# Substitutions in a nanobody directed against Gem-associated protein 7

A tyrosine on one strand of the target, Gem-associated protein 7 from Spizellomyces, was the most distinctive residue of the site, offering both an aromatic ring and a hydroxyl group. The starting binder, a nanobody of 124 residues, met it with both CDR2 and CDR3. All structures and effects on binding described here were computed rather than measured.

Target sequence (possibly a single domain): MDITADLRGKLREQSLRFWLGITDRTPEASLHLYDRNVVTGKLRGTDSTAELFNIRDLKTPVGIYPEAQVRSGDVRYLTIEL

Starting nanobody: QVQLQESGGGLEQAGDSLRLSCAASGLTSSNYAMGWFRQAPGKEREFVAYINGGGSIMYYTNSVKGRFTISRDNAKNTVYLQMNSLKPEDTAVYYCARSRGGFALDDDSYYYYWGQGTQVTVSS

Computed backbone of the complex, before any changes:
Amino acid sequence: MDITADLRGKLREQSLRFWLGITDRTPEASLHLYDRNVVTGKLRGTDSTAELFNIRDLKTPVGIYPEAQVRSGDVRYLTIEL
Amino acid sequence: QVQLQESGGGLEQAGDSLRLSCAASGLTSSNYAMGWFRQAPGKEREFVAYINGGGSIMYYTNSVKGRFTISRDNAKNTVYLQMNSLKPEDTAVYYCARSRGGFALDDDSYYYYWGQGTQVTVSS
Repeated sequence: MDITADLRGKLREQSLRFWLGITDRTPEASLHLYDRNVVTGKLRGTDSTAELFNIRDLKTPVGIYPEAQVRSGDVRYLTIEL
Repeated sequence: QVQLQESGGGLEQAGDSLRLSCAASGLTSSNYAMGWFRQAPGKEREFVAYINGGGSIMYYTNSVKGRFTISRDNAKNTVYLQMNSLKPEDTAVYYCARSRGGFALDDDSYYYYWGQGTQVTVSS
């Protein structure tokens, strides 16, 4: 058995469990963008390629978007209230 | 003075795809939020999609979620609308619009500059 393939299988399972929990709880998150803007909202999940975060009630300097997508590559880091 | 020019409209069949472009001229910086709006005959202009100045945040009206994708190339001062799984209800003149800041909402009052529009017609 290829040990590398087995380890990748375990990491995929852990990632799926994490995102299933996020989808269920939709916790509040703060997304710190590279332009120093911080936006907050309820984290719903990510797309199948992990290129986008789906955020409910995204709060921005000009108002709230009920449903928004944030490009994951443009987020320096995020914090999640679990 | 900022000018916006839409292109890429045309006649398509239901289920087809089409990509709209919006080129901005008169700009040396491209950190402003952009939107796509559309107006069908006899209807008021409605919001379609939004992208912030940095290109990191996108928002869509419900009827186009999962079918349309907004994107931008700030080096080219161009915003795109990829329209997949077209429906006859998508028939409209599509306008791109630009705000005065890095963020805007889905109300046309947030957008200061407007293009002349490009016609998209979808037959069943």

Residues were numbered sequentially along each chain, without an antibody numbering scheme. Each mutant was made from, and compared with, the best design so far, termed the template.

## A104->S

A104->S was predicted to be strongly unfavorable for binding. In the template, the backbone of this CDR3 alanine formed a hydrogen bond to target Y65. Serine could in principle have kept that bond, but the mutant could not be placed reliably on the target. Its added hydroxyl may have been poorly accommodated beside the tyrosine.

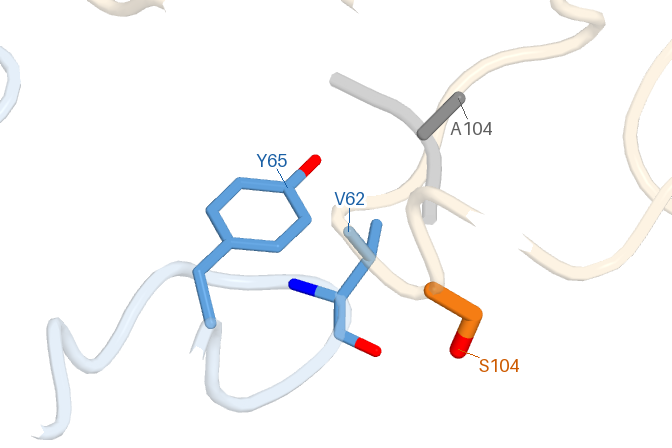
A104->S is superimposed on the template's pose near target V62 and Y65, with the old side chain in gray, the new one in orange and target residues in blue. These views use one predicted model apiece and draw its polar contacts as dashes; the description keeps to bonds found in a majority of the models.

## A104->R

The A104->R mutant probably bound the target worse, according to the prediction. A long, charged side chain replaced the methyl group beside target Y65, and no dependable binding geometry emerged. The penalty was smaller than for serine, so bulk alone did not explain the preference for alanine.

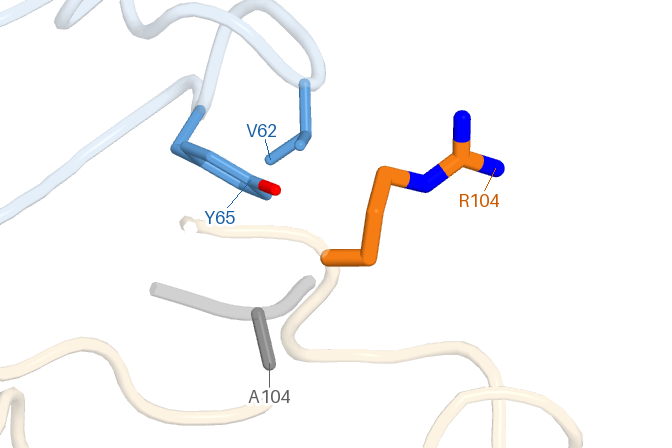
A104->R is shown with target V62 and Y65.

## Y59->W + F103->T

Against the template, Y59->W + F103->T was predicted to lose heavily on binding. Binder Y59, in CDR2, had rested against target Y65, P66 and E67, while F103, in CDR3, had covered target N37, T60, P61 and V62. One ring was enlarged and the other removed. The resulting complex was uncertain, and this mutant alone could not apportion the loss.

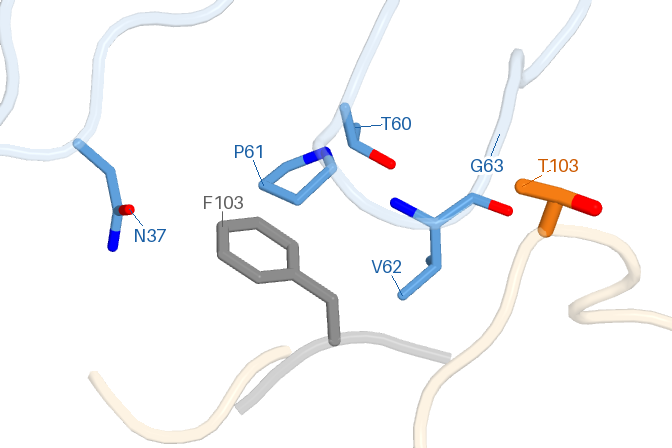
F103->T is superimposed on the template's pose near target N37, T60, P61 and V62.

## F103->M

For F103->M, predicted binding was much lower. Methionine preserved hydrophobicity but exchanged a flat, rigid ring for a flexible chain, and no convincing complex was obtained. The target surface around P61 and V62 appeared to need more than nonpolar character.

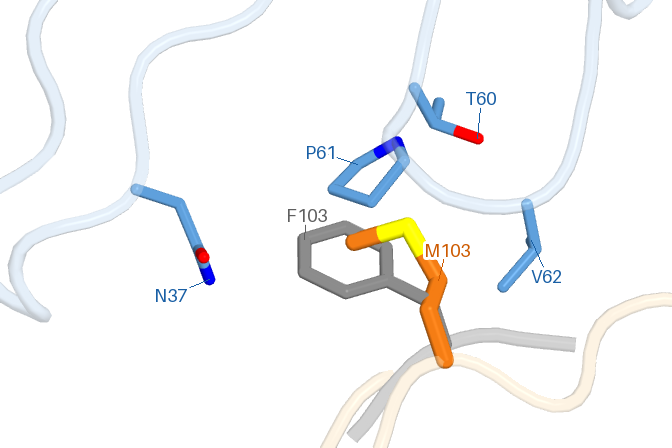
F103->M is shown with target N37, T60, P61 and V62.

## F103->T

F103->T alone was computed to be strongly unfavorable for binding, and its position on the target was unresolved. Threonine was probably too short to span the surface from target N37 to V62. This substitution sufficed to explain the earlier double mutant, leaving the effect of Y59->W unknown.

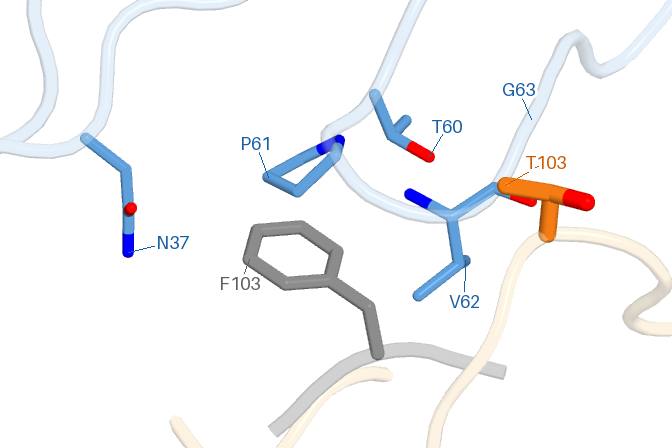
F103->T is superimposed on the template's pose beside target N37, T60, P61, V62 and G63.

## S56->D + I57->R

The S56->D + I57->R mutant was expected to bind much worse and had no well-defined orientation. In CDR2, S56 had made a backbone-to-backbone hydrogen bond with target R71 and lain against D74, while I57 had contacted target V39, L58, Y65 and V70. Aspartate may have been repelled by D74, and arginine may have brought a charge into a nonpolar patch, but the effects were not separated.

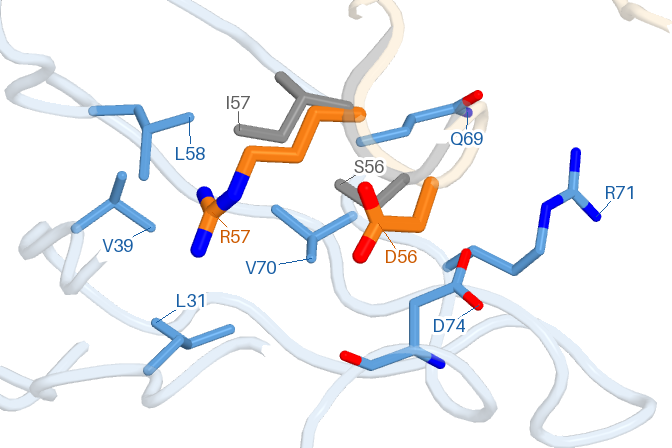
S56->D + I57->R is superimposed on the template's pose near target V39, L58, V70, R71 and D74.

## Y50->N + I57->M

Against the template, Y50->N + I57->M likely tied on predicted binding. In CDR2, N50 retained both the hydrogen bond and the packing that Y50 had made with target Y65. M57 kept contact with target L58 and V70 but lost V39 and Y65. Unless the substitutions offset one another, position 50 did not need a ring and position 57 tolerated another hydrophobic chain. The template was retained.

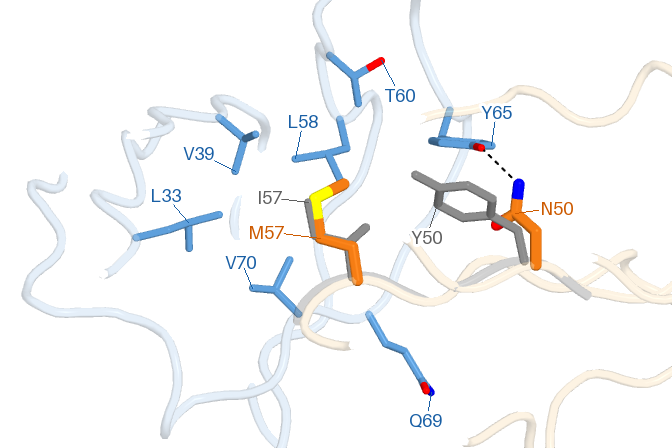
Y50->N + I57->M is shown with target V39, L58, Y65 and V70.

## F103->L + A104->L

For F103->L + A104->L, computed binding was far lower, and no reliable arrangement was found. The pair removed the ring lying against target P61 and V62 and added bulk where the binder backbone had bonded to Y65. Either change could have been responsible.

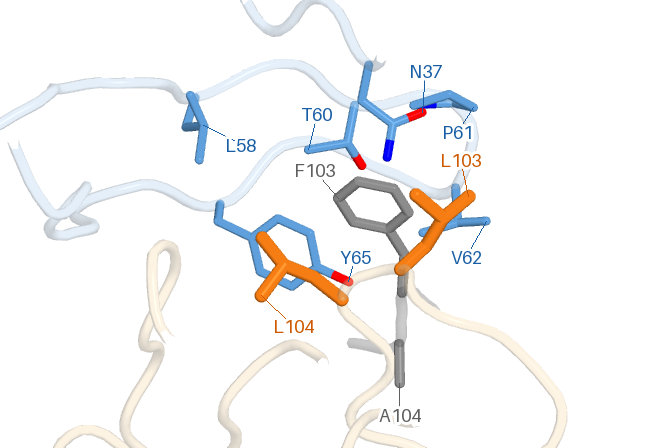
F103->L + A104->L is shown with target N37, T60, P61, V62 and Y65.

## F103->I

F103->I was predicted to be highly unfavorable for binding. Like methionine and threonine, isoleucine gave no trustworthy complex. Together these single mutants suggested that the breadth and flatness of phenylalanine suited the target surface formed by N37 and T60 to V62.

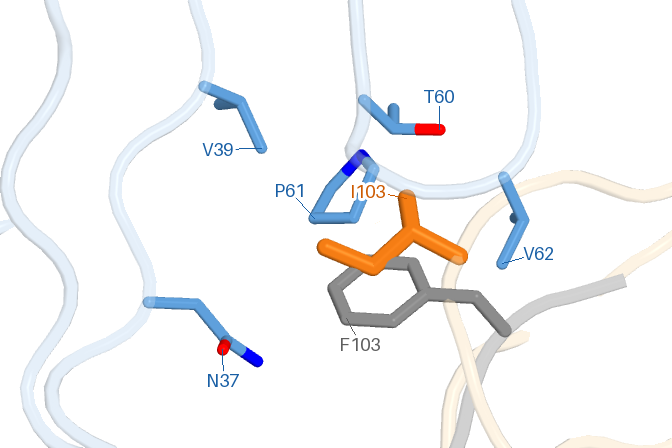
F103->I is shown with target N37, V39, T60, P61 and V62.

## S56->N

The S56->N mutant probably bound far worse, judging from the computation, and its placement was uncertain. Asparagine carried no charge, so repulsion by target D74 could not be a general explanation at this position. A larger side chain may instead have fitted poorly where the binder backbone paired with target R71.

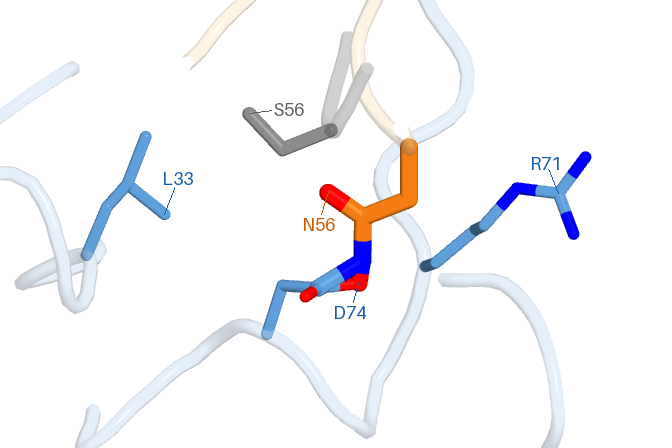
S56->N is shown with target L33, R71 and D74.

## G102->Y

Against the template, G102->Y was predicted to win on binding by a wide margin. This CDR3 glycine had made no persistent contact. The tyrosine formed a hydrogen bond to target D35 and packed against D35 and N37, next to the surface covered by binder F103. A ring tipped with a hydrogen-bond donor plausibly suited this polar, acidic edge of the site. The mutant became the template.

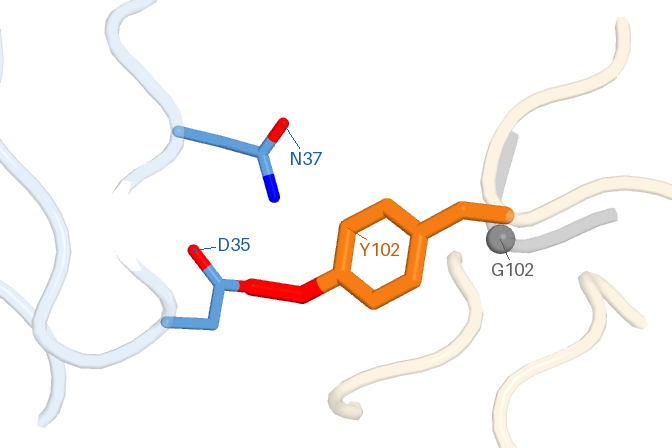
G102->Y is shown with target D35 and N37.

## Y32->K + Y50->L

For Y32->K + Y50->L, predicted binding was much higher. Position 32, in CDR1, had no stable contact with the target before or after. L50 still packed against target Y65 but gave up the hydrogen bond, and binder F103 lost a contact with target V39 present in the current template. These contacts did not explain the gain, and neither substitution was tested alone. Both were carried forward into the new template.

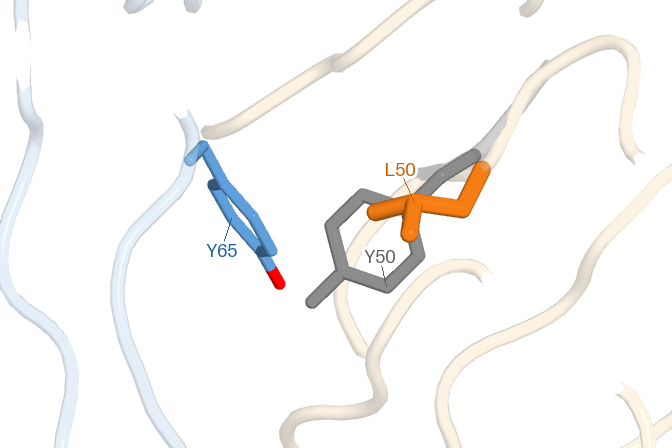
Y50->L is shown with target Y65.

## G55->N + S56->L

G55->N + S56->L was computed to be strongly unfavorable for binding. G55, in CDR2, had only grazed target R71 and D74, whereas N55 made a backbone hydrogen bond to R71. L56 kept its own backbone bond to R71 and packed against target L33, V70, R71 and D74, and binder F103 regained target V39. The added contacts did not account for the loss. Strain from replacing the flexible glycine or enlarging the serine was a possible cause.

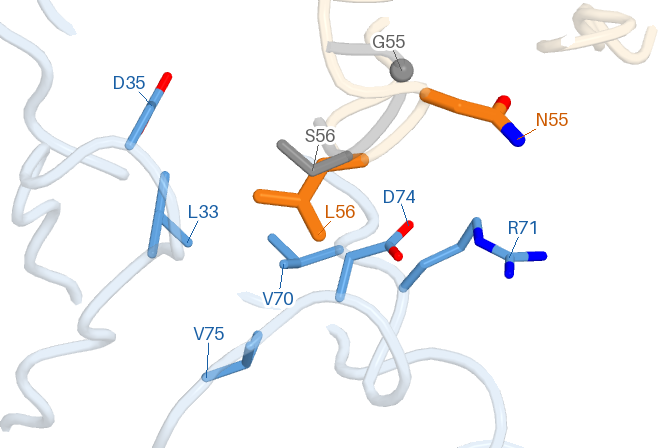
G55->N + S56->L is shown with target L33, V70, R71 and D74.

## S99->G

The S99->G mutant was predicted to bind about as well as the template. Neither residue at this CDR3 position made lasting contact with the target, consistent with the serine hydroxyl contributing little. The substitution was not adopted.

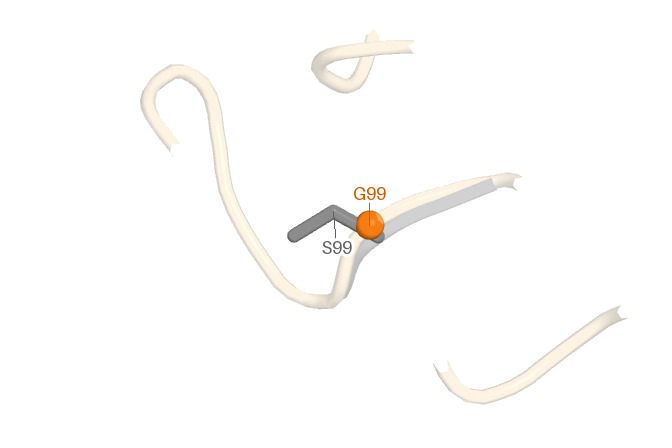
S99->G is shown with no target residue close enough to be drawn.

## G55->Q + I57->Y

Against the template, G55->Q + I57->Y likely lost by a large margin in predicted binding. The nanobody adopted a different pose, in which Q55 had no steady contact. Whereas I57 had lain against target V39, L58 and Y65, Y57 packed along target G63 to P66 and hydrogen-bonded to the backbone of V62. The ring may not have fitted the original patch, although loss of the glycine could also have caused the shift.

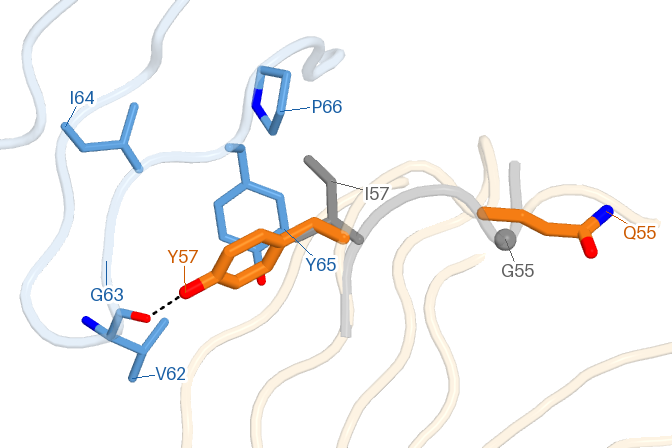
G55->Q + I57->Y is shown near target V62, G63, I64, Y65 and P66, with the template superimposed on the mutant's pose.

## L105->G

For L105->G, predicted binding was essentially steady. The CDR3 leucine had packed against target V62, G63 and Y65, while glycine only brushed V62. Binder Y110, however, gained packing against V62 and a hydrogen bond to its backbone, which may have compensated. The template was left unchanged.

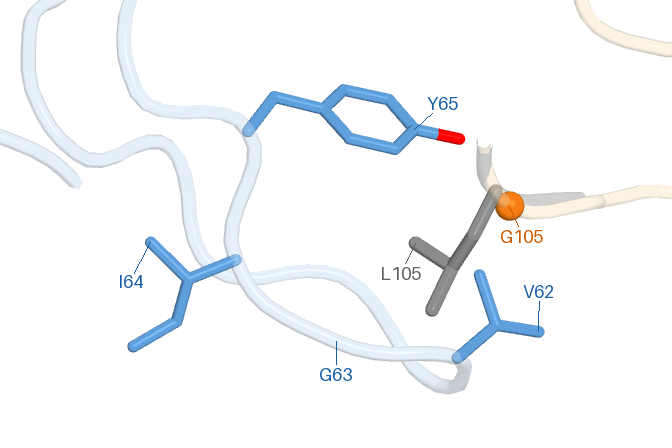
L105->G is shown with target V62, G63, I64 and Y65.

## The resulting design and the preferences of the target

The best design carried Y32->K + Y50->L + G102->Y. It was predicted to bind far better than the starting nanobody, with a confidently modelled interface.

Final nanobody: QVQLQESGGGLEQAGDSLRLSCAASGLTSSNKAMGWFRQAPGKEREFVALINGGGSIMYYTNSVKGRFTISRDNAKNTVYLQMNSLKPEDTAVYYCARSRGYFALDDDSYYYYWGQGTQVTVSS

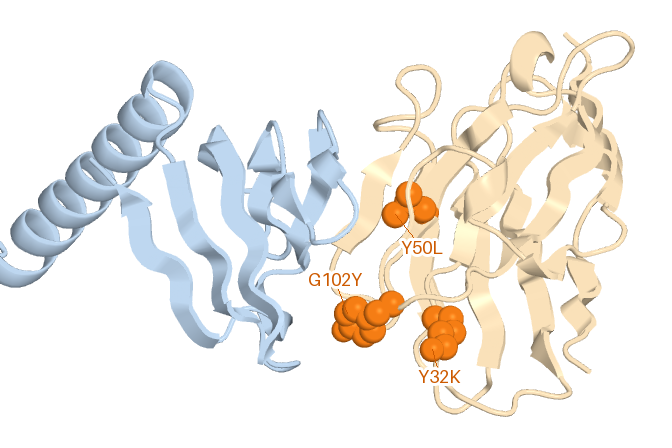
The whole final complex is shown with the target in pale blue, the binder in pale orange and the side chains that differ from the start as orange spheres.

In CDR3, the predictions favored adjacent aromatic residues: tyrosine at 102 to bond with target D35, and phenylalanine at 103 to cover target N37, T60, P61 and V62. Alanine was preferred at 104, where the backbone bonded to target Y65, whereas the leucine at 105 was dispensable.

In CDR2, binder S56 and M58 paired through their backbones with target R71 and Q69, and Y59 lay against target Y65, P66 and E67. The predictions favored a small residue at 56 and an aliphatic one at 57, facing target V39 and L58. Leucine at 50, introduced together with lysine at 32, packed against target Y65 without needing a hydrogen bond.

The predictions argued against nonaromatic residues at 103, serine or arginine at 104, and enlargement of S56. Replacing G55, or placing arginine or tyrosine at 57, also accompanied large predicted losses, although only in double mutants.